The target is 2-isopropylmalate synthase from Bacteroidota, possibly a single domain of it.

Target sequence: MQEVYQEFLKLADRKKVINDEDILLLTGEERAEKKRIKLDHLQVVSGKGVRAVASITLDIAGEKFEATASGNGPVDAGIKALKRIINREMTLQEFLIQAIAKGSDDTGKVHMQVEHQGSVYYGFSGNTDIITASIEAYIDAINKFVD

Starting minibinder: MSEFEKLLEKLFEILEEFAEKYPGSRYKLEFDDGGDIILVIRFPDNVDVFEEIDKLIEVIEEFKQ

Backbone model:
Amino acid sequence: MQEVYQEFLKLADRKKVINDEDILLLTGEERAEKKRIKLDHLQVVSGKGVRAVASITLDIAGEKFEATASGNGPVDAGIKALKRIINREMTLQEFLIQAIAKGSDDTGKVHMQVEHQGSVYYGFSGNTDIITASIEAYIDAINKFVD
Amino acid sequence: MSEFEKLLEKLFEILEEFAEKYPGSRYKLEFDDGGDIILVIRFPDNVDVFEEIDKLIEVIEEFKQ
Repeated sequence: MQEVYQEFLKLADRKKVINDEDILLLTGEERAEKKRIKLDHLQVVSGKGVRAVASITLDIAGEKFEATASGNGPVDAGIKALKRIINREMTLQEFLIQAIAKGSDDTGKVHMQVEHQGSVYYGFSGNTDIITASIEAYIDAINKFVD
Repeated sequence: MSEFEKLLEKLFEILEEFAEKYPGSRYKLEFDDGGDIILVIRFPDNVDVFEEIDKLIEVIEEFKQ
């Protein structure tokens, strides 16, 4: 049944046209020079039919802070746990994943644009675990506006 | 249908549902014959929907395995 594949190709072309005008991809690998916040430990438990639970430990200027939270998925739970430690107003404006299907590099690359008080900050991380890469990219963006 | 095609279909299903649920959202999916994927989502103002990101990550992680 090749009809599904042909419908997919038509849909992909249509969606590409819809999105090309307004998305500017900033693919800089520039990391924050100051790493005030470091991800020390992330543990996520999830599965079919259960809520995700994350336990996160952050190293903030040499001190360790722990938090846990549940969510509707691993990244959601991890971010909720992180926000219990870092109580700042933050919203995710853009999320980018770059995945490589074949080759020796199975690193997932995540870029995020995080808005804080009207400004946008970019975060980046590469990790073989995309869940961890997502949390790291979020922290990388935060490190650009915390003092 | 190949595994890559099935993966792309799942990704587009999630993206279509997201765009319908959150008017003003935008997305872009690029891919090639080698199976490389670049997926971008732009969220509407003041919407934080990490659970939708989780759906996309789950599909992508399955592809990488």

Every structure and binding outcome here is a computed prediction, with no measurement behind it.

Which way does predicted binding move when the binder's leucine 8 goes to tryptophan and phenylalanine 43 to tyrosine?

Result: Down, so the starting design remains the reference. On the first helix, Trp8 trades the target's Phe8 for Leu11, Ala12 and Lys15. On the second strand, Tyr43 keeps its backbone hydrogen bond and packing with target Gln93 but loses Leu92, Glu94 and Phe95. Either swap could be responsible.

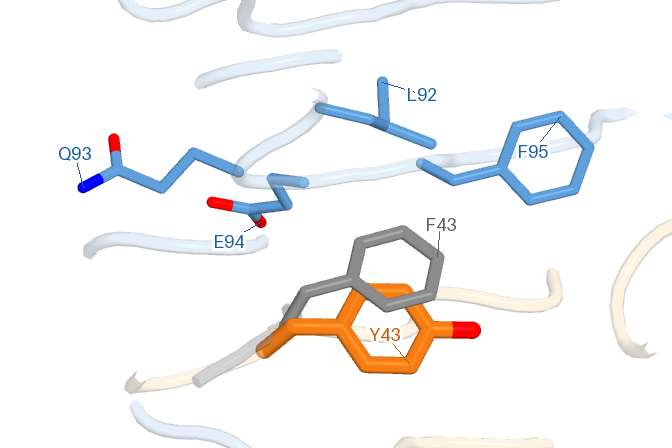
Phenylalanine 43 to tyrosine beside target Leu92 to Phe95, with the old side chain gray, the new orange and the target blue. Throughout, dashed lines are the polar contacts of just the one model drawn; a bond that most other predictions lack is treated as absent in the text.

Gain, loss or no change from glycine 35 to glutamate with lysine 64 to arginine?

Result: A predicted gain, and this design becomes the reference. Glu35, on the second strand, rests against target Ala101, which glycine only grazed. At the second helix's end, Arg64 hydrogen-bonds to the target backbone at Ile100 and Asp106, where lysine reached Asp106 and Thr128. Better contact with these loops may help, though neither swap is isolated.

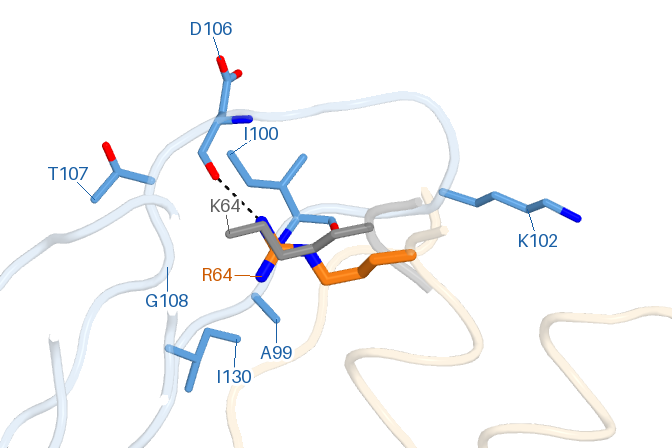
Lysine 64 to arginine near target Ile100, Asp106 and Ile130.

Does leucine 39 to tryptophan, with phenylalanine 50 to leucine, raise predicted binding?

Result: It doesn't; it lowers it sharply. Trp39 loses the backbone hydrogen bond to target Ile97, and the binder shifts. On the second helix, Leu50 keeps target Asp76 and Ile79 but gives up Val75, Leu92 and Tyr138. Disturbed strand pairing and a poorly filled hydrophobic patch may both contribute.

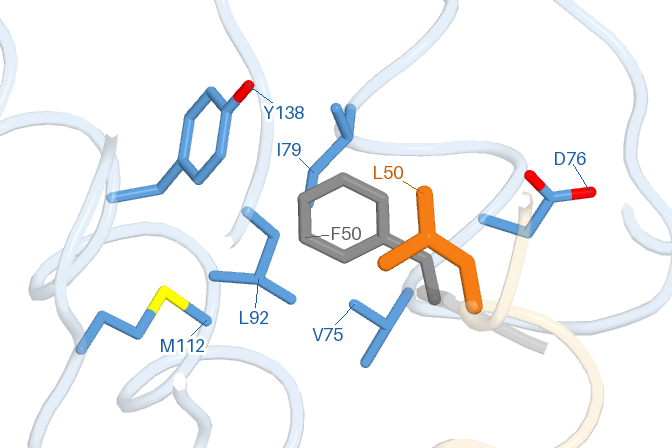
Phenylalanine 50 to leucine among target Val75, Ile79, Leu92 and Tyr138.

Would arginine 42 to lysine with phenylalanine 63 to aspartate be a step backward?

Result: Yes, predicted binding worsens. Lys42, on the second strand, forms a salt bridge with target Glu94. Near the second helix's end, however, Asp63 hardly reaches target Ala101 and Lys102, where the ring used to rest. That lost packing may outweigh the charge pair.

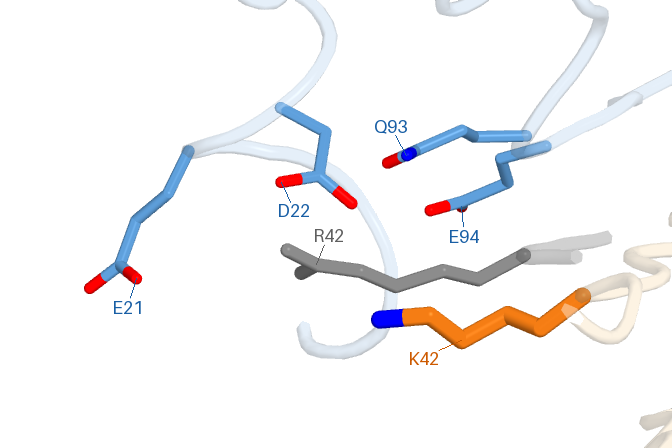
Arginine 42 to lysine near target Gln93 and Glu94.

Is binding preserved with isoleucine 60 to alanine and phenylalanine 63 to asparagine?

Result: No, it is predicted to fall steeply. Ala60 touches target Ile100 instead of Ile97, and Asn63 exchanges packing on Ala101 and Lys102 for a hydrogen bond to Ile100's backbone. The second helix probably misses the hydrophobic bulk.

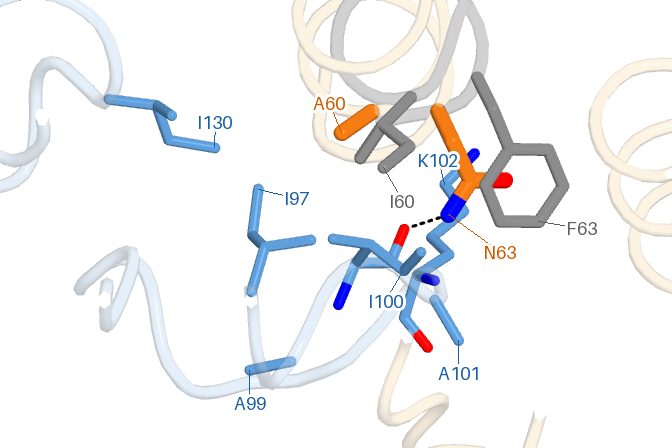
Isoleucine 60 to alanine and phenylalanine 63 to asparagine near target Ile97 and Ala99 to Lys102.

In which direction do leucine 39 to isoleucine and phenylalanine 50 to alanine take binding?

Result: Downward, by prediction. Ile39 keeps the backbone bond to target Ile97, though not the packing. Ala50 reaches only target Val75 and Asp76, and a methyl group seems too small to cover the patch extending to Ile79, Leu92 and Tyr138.

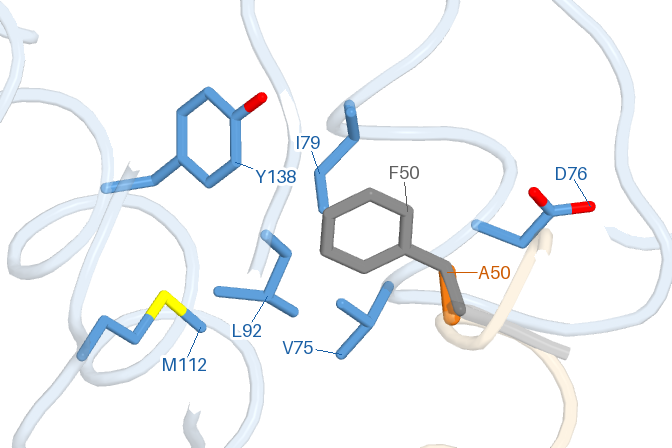
Phenylalanine 50 to alanine among target Val75, Asp76, Ile79, Leu92 and Tyr138.

Is it gain, loss or no change for isoleucine 57 to lysine with isoleucine 60 to methionine?

Result: A large predicted loss. These second-helix isoleucines lay against target Ile130 and Ile97 respectively. The variant cannot be placed reliably, so its contacts are unknown, but a charge against that greasy surface is a plausible cause.

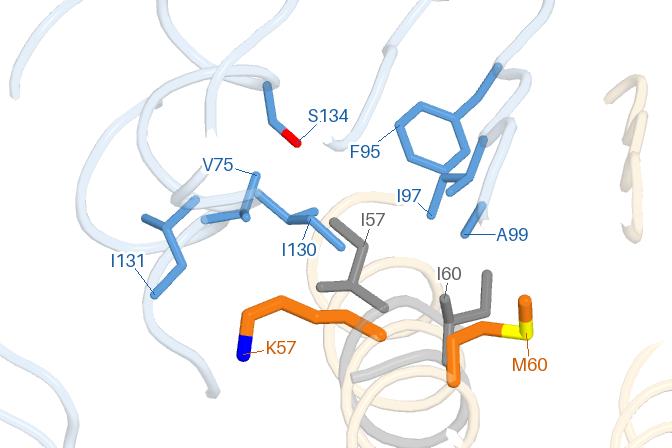
Isoleucine 57 to lysine and isoleucine 60 to methionine near target Phe95, Ile97 and Ile130.

Do aspartate 32 to glutamate and phenylalanine 50 to tyrosine raise binding?

Result: They don't; predicted binding drops. Position 32, on the first strand, loses its faint touch on target Lys15. Tyr50 hydrogen-bonds to target Tyr138 but loses Val75. Burying a hydroxyl may cost more than the bond repays.

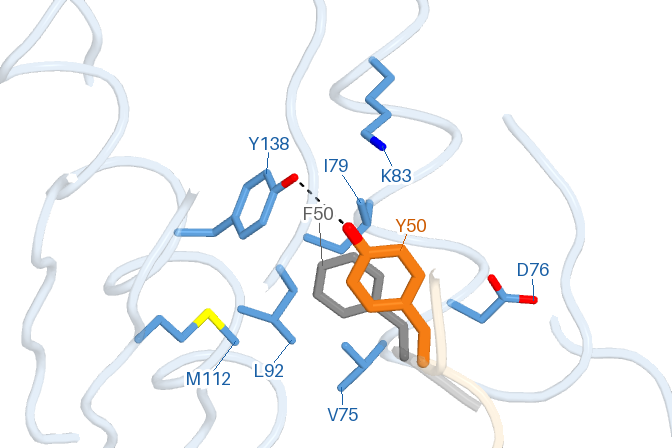
Phenylalanine 50 to tyrosine near target Val75, Leu92 and Tyr138.

Would leucine 8 to isoleucine with aspartate 48 to methionine set the binder back?

Result: Yes, predicted binding worsens greatly. Leu8 lay against the target's Phe8, while the binder's loop residue Asp48 sat near the like-charged target Asp76. Removing that repulsion looks helpful on paper, yet no trustworthy binding arrangement emerges, and the contacts cannot say why.

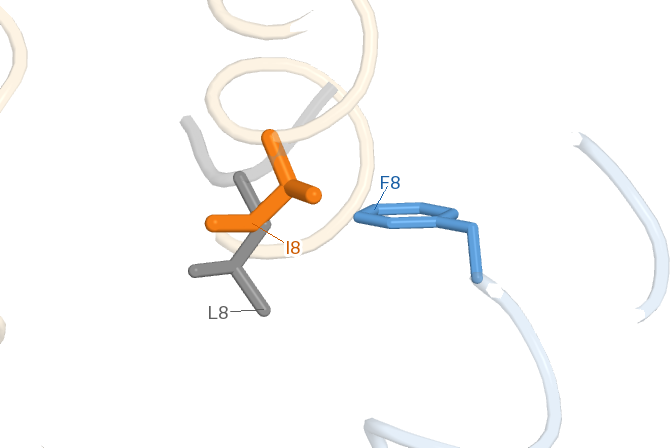
Leucine 8 to isoleucine beside target Phe8, with the variant overlaid on the reference's pose.

Does binding survive aspartate 36 to asparagine and valine 40 to arginine?

Result: It is preserved and improved in the prediction, making this the new reference. Both sit on the second strand. Asn36 only skims target Ala99 to Ala101, where aspartate leaned on Ile100. Arg40 keeps target Leu96 but loses Glu94. These contacts don't explain the gain, although a more positive binder might suit the nearby acidic residues.

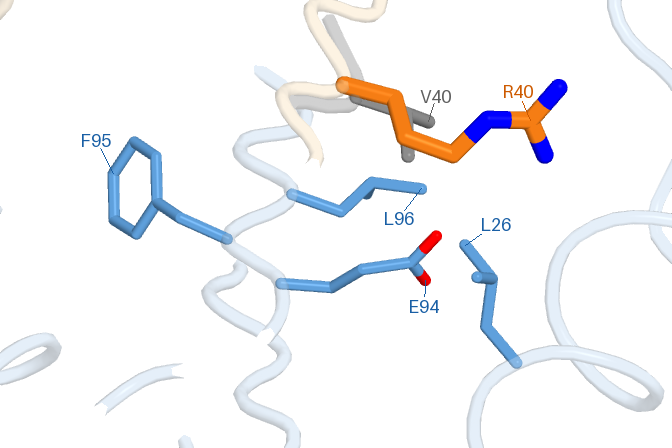
Valine 40 to arginine near target Leu26, Glu94 and Leu96.

Which way does binding go with isoleucine 38 to glutamate and isoleucine 41 to alanine?

Result: No predicted change in either direction, so the reference stays. On the second strand, Glu38 gives up target Ile18, Ile23 and Leu96 but hydrogen-bonds to Gln98. Ala41 keeps its backbone bond to target Phe95. The binder shifts, bringing its Leu39 and Leu56 onto Phe95, which may compensate.

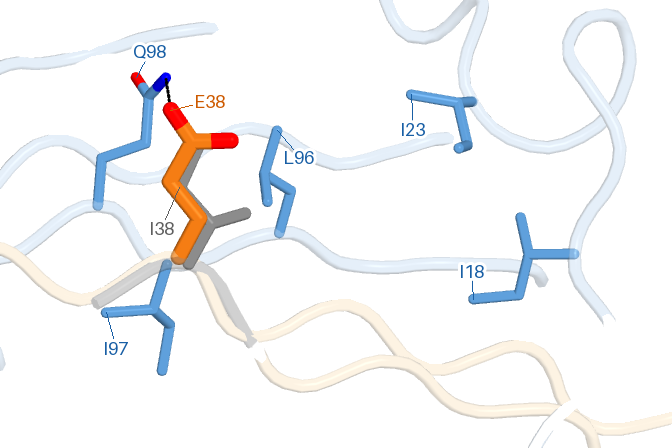
Isoleucine 38 to glutamate among target Ile18, Ile23, Leu96 and Gln98.

Gain, loss or no change from isoleucine 53 to alanine with phenylalanine 63 to tyrosine?

Result: A predicted loss. Ala53, on the second helix, still touches target Phe95, and Tyr63 settles on target Ala101 and Lys102, which Phe63 only brushes in this reference. The binder shifts, perhaps because alanine leaves a gap, but the contacts give no clear cause.

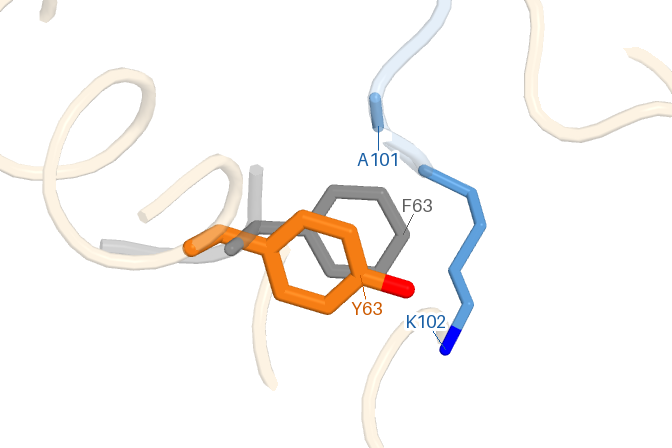
Phenylalanine 63 to tyrosine beside target Ala101 and Lys102.

Does leucine 39 to isoleucine with glutamate 52 to leucine strengthen binding?

Result: It doesn't; predicted binding is flat. Ile39 retains both the backbone bond and the packing with target Ile97. Position 52, on the second helix, has no lasting target contact either way.

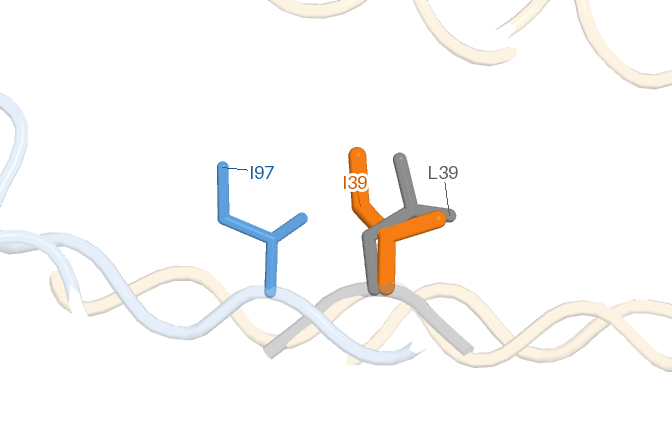
Leucine 39 to isoleucine beside target Ile97.

Would leucine 39 to isoleucine, paired with valine 59 to alanine, be a step backward?

Result: No, the prediction is more like standing still. Ile39 again holds target Ile97, and position 59, on the second helix, stays clear of the target. This tolerance for Ile39 suggests that Ala50 caused the earlier loss when those two were paired.

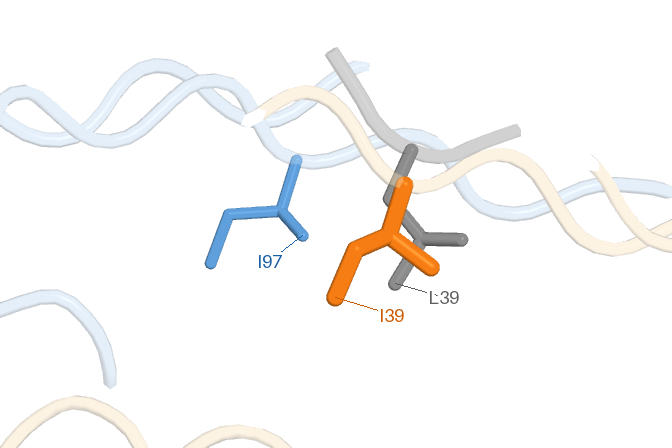
Leucine 39 to isoleucine next to target Ile97.

Is binding preserved with leucine 39 to isoleucine and isoleucine 41 to alanine?

Result: Yes, predicted binding is essentially preserved. Ile39 stops packing against target Ile97, while Ala41 and the binder's Leu56 pick up target Phe95. The backbone bonds to both target residues persist, and probably matter more than these exact side chains.

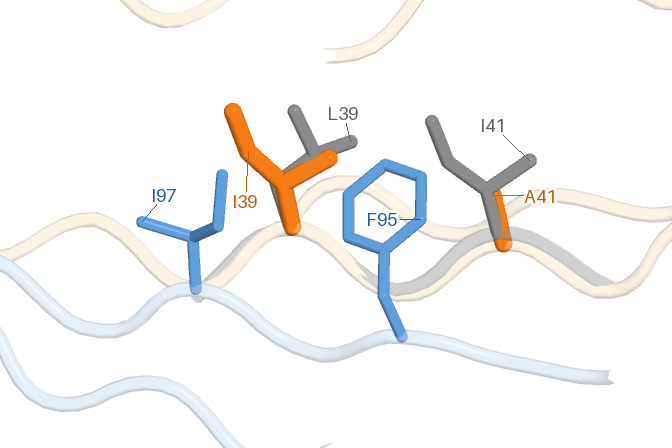
Leucine 39 to isoleucine and isoleucine 41 to alanine beside target Phe95 and Ile97.

How does binding move with aspartate 32 to asparagine and arginine 64 to methionine?

Result: Neither up nor down, by prediction. Position 32 loses a marginal contact with target Lys16. Met64 gives up the hydrogen bonds to target Ile100 and Asp106, keeps Ile130 and adds Ala99. Nonpolar packing can apparently stand in for those bonds.

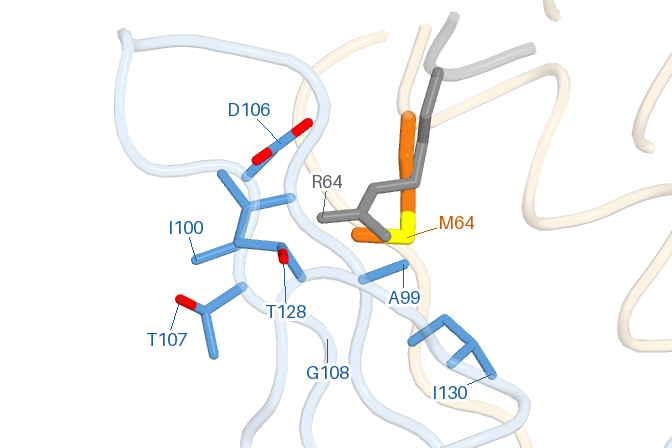
Arginine 64 to methionine near target Ala99, Ile100, Asp106 and Ile130.

Gain, loss or no change from alanine 19 to glutamate with phenylalanine 31 to leucine?

Result: A predicted loss. Position 19, on the first helix, makes no steady target contact before or after. On the first strand, Leu31 loses the ring's light contacts around target Phe8, Leu11 and Ala12, and the binder shifts. Either swap might also disturb the binder's own fold.

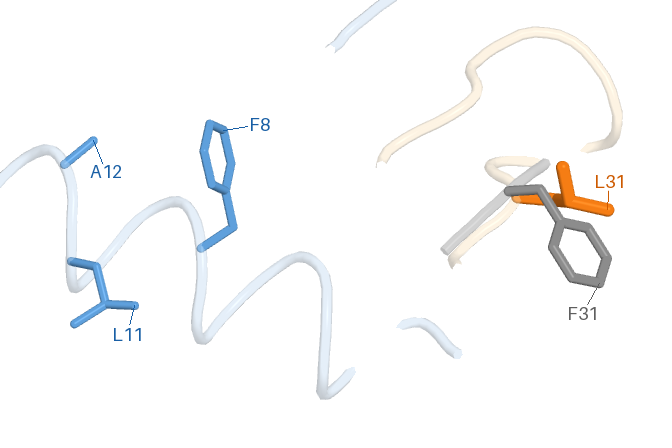
Phenylalanine 31 to leucine near target Phe8, Leu11 and Ala12.

The best design overall carries glycine 35 to glutamate, aspartate 36 to asparagine, valine 40 to arginine and lysine 64 to arginine. It is predicted to bind better than the start, with a confidently modelled interface.

Best design: MSEFEKLLEKLFEILEEFAEKYPGSRYKLEFDDGENIILRIRFPDNVDVFEEIDKLIEVIEEFRQ

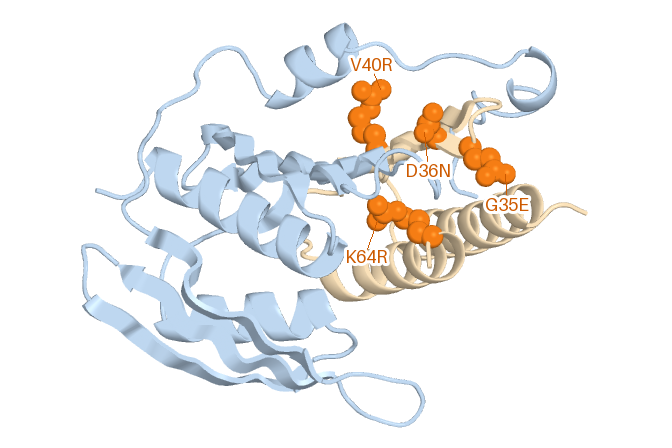
The final complex, with the target pale blue, the binder pale orange and the changed side chains as orange spheres.

The predictions favor a binder strand whose positions 37, 39, 41 and 43 pair by backbone hydrogen bonds with target Ala99, Ile97, Phe95 and Gln93. Leucine or isoleucine suits 39, isoleucine or alanine suits 41, and phenylalanine suits 43, while Arg42 offers a salt bridge to target Glu94.

On the binder's second helix, they favor Phe50 against target Val75, Ile79, Leu92 and Tyr138, and isoleucines at 53, 57 and 60 against target Phe95, Ile130 and Ile97. The binder's Asp54 hydrogen-bonds to the target backbone at Val75 and Asp76, although no swap tests it. Long side chains, arginine or methionine, fit 64.

Because every swap came paired, the warnings are inferences: avoid tryptophan at 39, a charge at 57, shrinking 53 or 60, and replacing the binder's Leu8, Phe31, Phe43, Phe50 or Phe63.